Scientist: How does a small helical binder cover exposed aromatic rings while also accommodating the charged side chains around them? That is the problem at this site on a DUF1249 domain-containing protein from Gammaproteobacteria.

The target sequence is: MRYTNLSASIPLPEPKTFAGLMEIYETNYINIRRLCGNINLLDEWVISQVQTGLDLHLRIIERAKYTLTLKLTYQFTDGSEQRIDEYPDLLVRVYFDAKQAEVLQVFSSQQPSRVDYRQRLRKKWYDNRFLYKWLKYCLNEGHNFHKVS

The starting minibinder is: GIDDVDEDEVEELLDIVDNHGFDGAWMPAAQRVSNAERLEAVLQIFLAVAERRGDDDEAEIIREMLDEIDFDDVDEDEADYLYFRLFTRIRRRR

Colleague: All the structures and binding effects here are predicted by computation, not measured. The binder begins with helices 2 and 5 against the target's Y87, F130, W134 and Y137, while binder D77 and D80 form salt bridges with target K136 and K133.

Scientist: Each step modifies the running best, beginning with W26Y and R91L. Binder W26 rests against target Y87, P88 and W134, and R91 against target F76. What happens?

Colleague: Predicted binding is weaker, so the starting design stays. Y26 keeps only target Y87, while L91 meets target L54 and F76. The binder shifts and loses contacts elsewhere. The smaller ring may fill the space less well, though either substitution could be responsible.

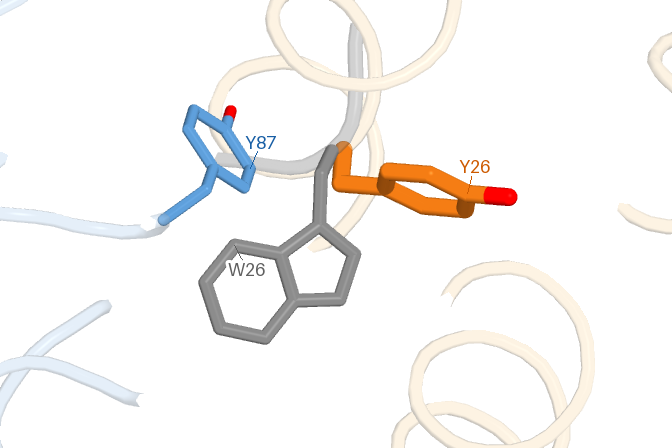
W26Y near target Y87, with the old binder overlaid on the new pose, the old side chain gray, the new one orange and target residues blue. Each close-up shows one of several predicted models, with close polar atoms joined by dashes; the description keeps to bonds found in a majority of the models.

Scientist: What about E78W with Y81W? E78 grazes target R2 and Y3. Y81 contacts target Y3, Y137, N140 and E141, hydrogen-bonding to that glutamate.

Colleague: The pair is predicted to be very damaging and is dropped. The binder docks differently, with both tryptophans against target I10 and K133. Their bulk may be hard to fit in the original arrangement.

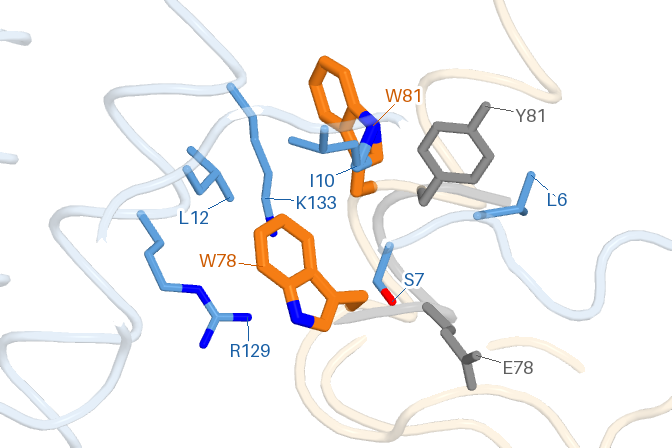
E78W and Y81W near target S7, I10, L12 and K133, with the old binder overlaid on the new pose.

Scientist: Suppose that same tyrosine changes through Y81V, alongside R32Y, where the arginine has no lasting target contact?

Colleague: Predicted binding is stronger, and both enter the running best. V81 keeps target Y137 and N140, while Y32 finds no steady partner. The pose shifts, and binder W26 leaves target W134. A smaller residue at 81 may help helix 5 settle, but the contacts alone don't explain the gain.

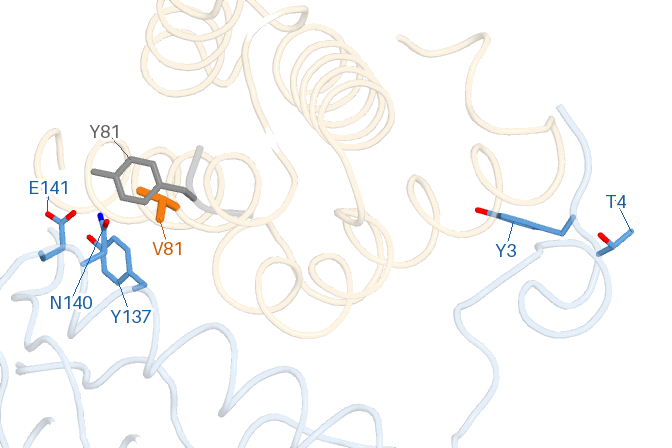
Y81V beside target Y3, Y137, N140 and E141.

Scientist: How do D23V and F84Y fare? D23 only brushes target Y87, whereas F84 sits among target F130, K133, W134 and Y137.

Colleague: They are predicted to be very harmful and are discarded. No reliable pose emerges. Burying a hydroxyl among those rings could be costly, although D23V may contribute.

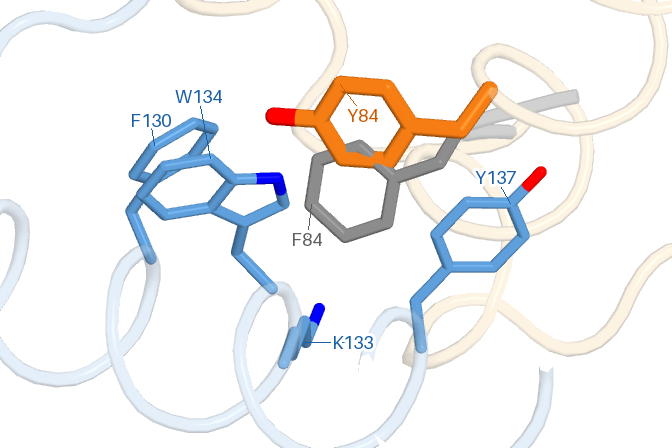
F84Y among target F130, K133, W134 and Y137.

Scientist: And F84W in that same cluster, with R92E, whose arginine lies against target L54?

Colleague: Predicted binding is much weaker, so neither stays. Again the binder has no dependable placement. Tryptophan may be too large for the cluster, but the charge reversal at 92 clouds that inference.

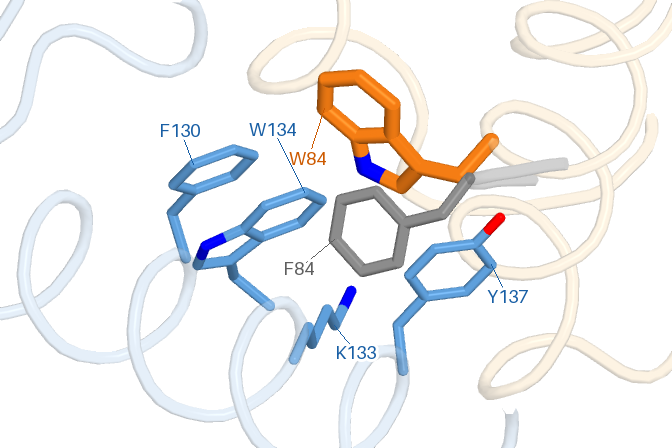
F84W among target F130, K133, W134 and Y137.

Scientist: The next step combines M27Y and V81N. M27 touches target L90, V106 and F130, and V81 touches target Y137 and N140. What follows?

Colleague: This is predicted to be advantageous, and both carry forward. Y27 keeps the methionine's partners and adds a hydrogen bond to target D127, while N81 keeps the valine's. Binder Q31 gains a hydrogen bond to the backbone of target Y126. Tyrosine plausibly suits a hydrophobic patch with an acidic edge, though its contribution isn't isolated.

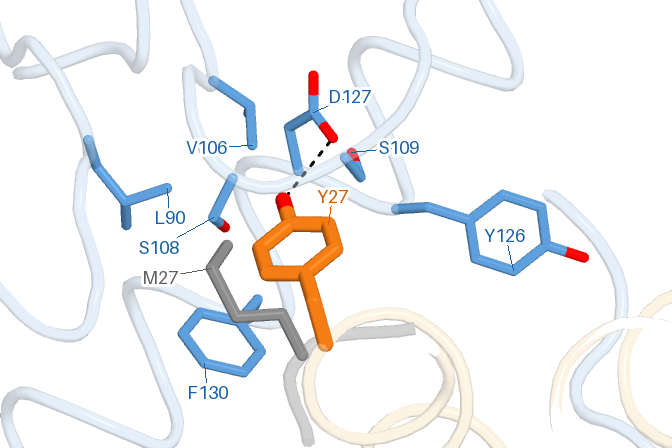
M27Y beside target L90, V106, D127 and F130.

Scientist: What of E9D with W26I? In the running best, E9 just reaches target Y126, and W26 now only skims target F130.

Colleague: Predicted binding is weaker, and the pair is set aside. D9 has no stable contact, and I26 lightly touches target Y87 and F130 in a shifted pose. Such marginal contacts leave the loss unexplained.

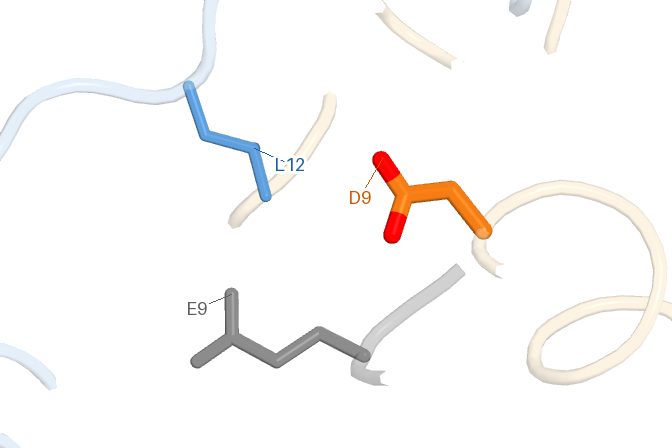
E9D near target L12, with the old binder overlaid on the new pose.

Scientist: Then R38V with F84L? R38 lies against target P11 and L12 and hydrogen-bonds to their backbone. F84 still occupies the target's aromatic cluster.

Colleague: Together they are predicted to be highly damaging, and neither is kept. There is no trustworthy pose to inspect. Leucine lacks phenylalanine's flat face, and valine's side chain cannot hydrogen-bond, so both anchoring sites may suffer.

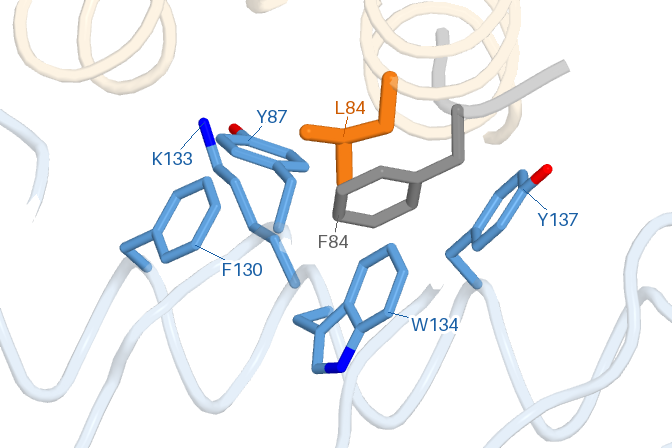
F84L near target Y87, F130, K133, W134 and Y137.

Scientist: Consider W26V and D77W. W26 grazes target F130, and D77 makes its salt bridge with target K136.

Colleague: Predicted binding is far weaker, so the running best stands. V26 still grazes target F130, and W77 lies against target A8, K136 and N140. As the binder moves, its N81 loses target Y137 and its F87 loses target F76. The added surface probably fails to repay the lost charge pairing and disturbed packing.

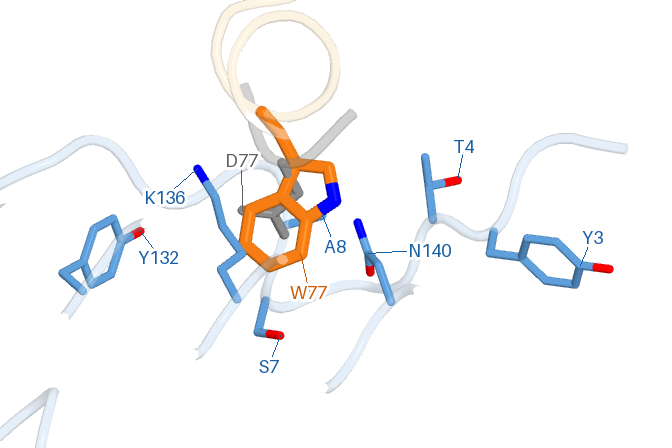
D77W near target A8, K136 and N140.

Scientist: What about L14M and D18H, in helix 1? Neither original residue holds a steady target contact.

Colleague: They are predicted to be harmless, with no clear gain, and aren't adopted. Neither new side chain engages the target, which may explain the indifference, although binder E9 gains a salt bridge with target K16.

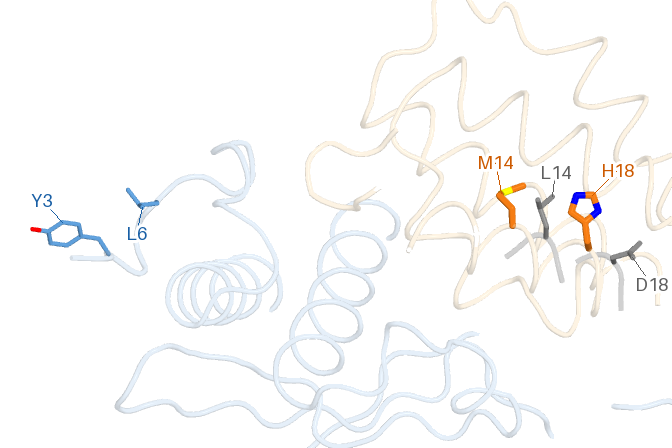
L14M and D18H with target Y3 and L6.

Scientist: How about W26Y with Y32E? W26 brushes target F130, and Y32 by now leans on target L12.

Colleague: That step is predicted to be very harmful and is rejected. The binder cannot be placed with confidence. A carboxylate would be a poor partner for leucine, but W26Y also appears in an earlier weakened design, so the blame stays open.

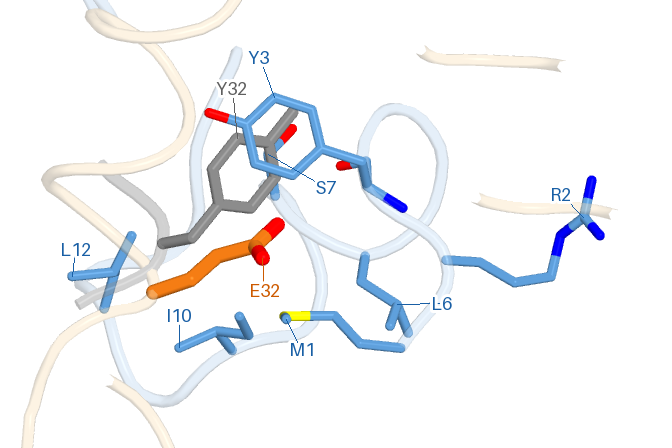
Y32E near target L6, S7, I10 and L12.

Scientist: And V10I with N81P? V10 contacts target L12, while N81 contacts target Y137 and N140.

Colleague: Predicted binding is much weaker, and both are dropped. Binder I10 has no steady partner, P81 scarcely reaches the asparagine's neighbours, and binder D77 loses its salt bridge with target K136. Proline lacks the backbone NH that helical hydrogen bonding needs, so it may distort helix 5.

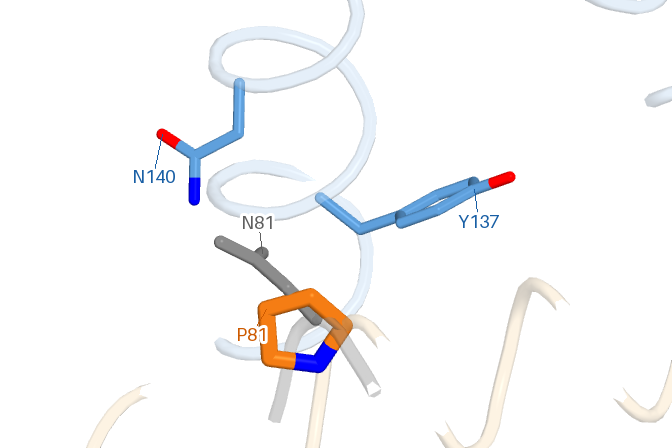
N81P beside target Y137 and N140.

Scientist: What if that asparagine changes through N81Q, together with E9L, where the glutamate skims target Y126?

Colleague: The pair is predicted to be tolerated, with about the same binding, so the running best is unchanged. Q81 keeps target Y137 and N140, and L9 grazes target I10. Either amide seems to serve at 81, and the contacts gained elsewhere bring no clear benefit.

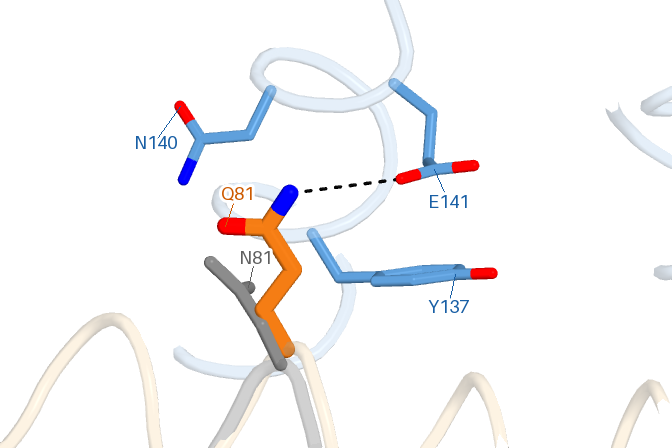
N81Q beside target Y137, N140 and E141.

Scientist: Take D18K and Y27F. D18 has no regular partner. Y27 covers target L90, V106 and F130 and hydrogen-bonds to target D127.

Colleague: Predicted binding is weaker, so neither is retained. F27 touches the same residues but cannot make the hydrogen bond, and binder N81 slips off target N140. Since position 18 accepts histidine in another step, the missing hydroxyl is the likelier cause, though lysine could matter too.

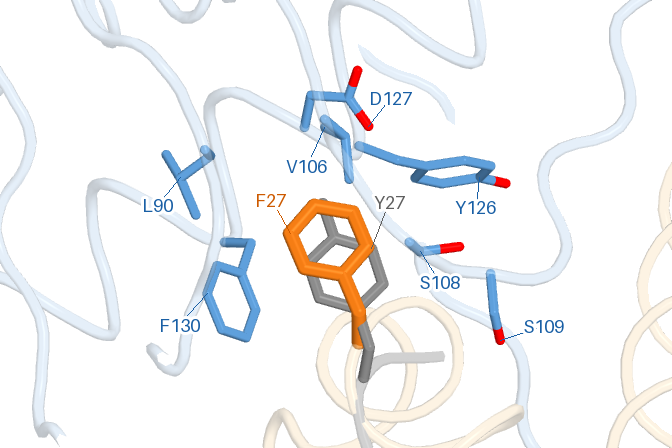
Y27F beside target L90, V106, D127 and F130.

Scientist: What do D4G and T88A do? D4 has no persistent target contact, and T88 rests on target L54.

Colleague: They are predicted to be helpful, and both join the running best. A88 still meets target L54, and G4 remains unengaged, so the contacts offer little explanation. Alanine favors helices and removes a hydroxyl beside a hydrophobic partner, which might help, but the glycine may also contribute.

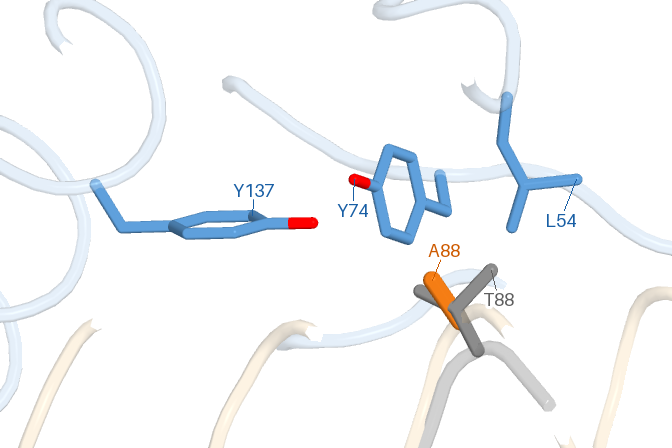
T88A near target L54, Y74 and Y137.

Scientist: And V5Q with A48V? V5 lightly touches target L12, and A48 has no steady partner on the target.

Colleague: Predicted binding is essentially unchanged, and neither carries forward. Q5 makes no lasting contact, while V48 reaches target Y3. In the shifted pose, binder Q31 hydrogen-bonds to target R129 and binder Y32 meets target I10. These additions may be too peripheral to matter.

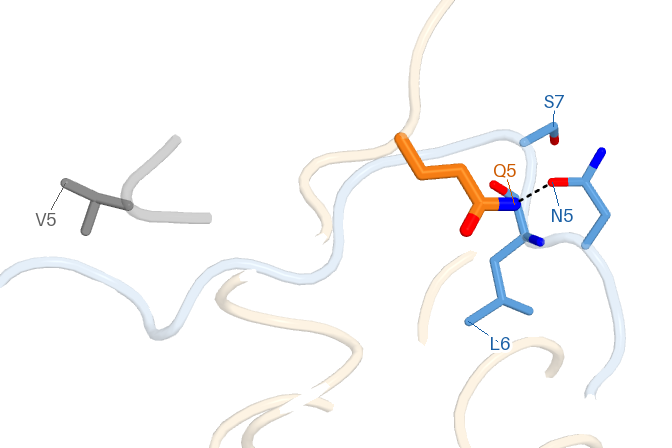
V5Q near target N5, L6 and S7, with the old binder overlaid on the new pose.

Scientist: Which design comes out best overall?

Colleague: The one carrying D4G, M27Y, R32Y, Y81N (by way of valine) and T88A. Its predicted binding is much stronger than the starting design's, and its interface is modelled with confidence.

Its sequence is: GIDGVDEDEVEELLDIVDNHGFDGAWYPAAQYVSNAERLEAVLQIFLAVAERRGDDDEAEIIREMLDEIDFDDVDEDEADNLYFRLFARIRRRR

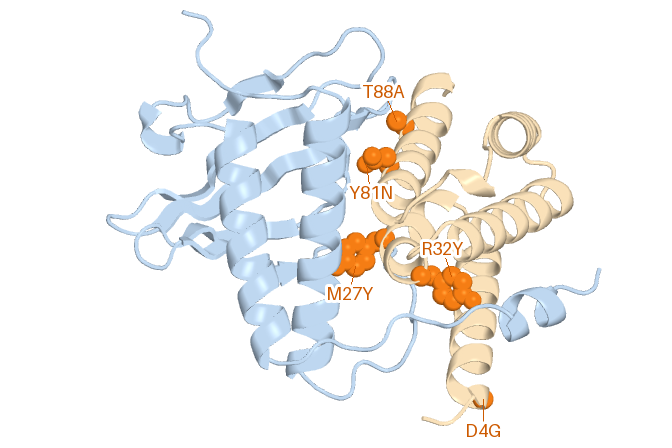
The whole final complex, with the target pale blue, the binder pale orange and side chains that differ from the start as orange spheres.

Scientist: So what does this target want from a binder?

Colleague: The predictions favor a fitted aromatic centre with polar partners around it. That means phenylalanine at binder 84, among target F130, K133, W134 and Y137, and tyrosine at 27, covering target L90, V106 and F130 while hydrogen-bonding to target D127. Binder W26 and F87 extend the aromatic surface to target Y87.

Around that centre, they favor a modest amide at binder 81, alanine at 88 against target L54, and tyrosine at 32 against target L12. The best design also keeps binder D77 and D80 paired with target K136 and K133, binder R85 paired with target E141, and binder R38 hydrogen-bonded to the backbone of target I10 and P11.

They disfavor tyrosine, tryptophan or leucine at 84, smaller replacements for W26, and proline or tryptophan at 81. Designs that lose the hydroxyl at 27, give up the salt bridge at 77 or put glutamate at 32 also have weaker predicted binding. Because the substitutions come in pairs, each preference at a single position remains an inference.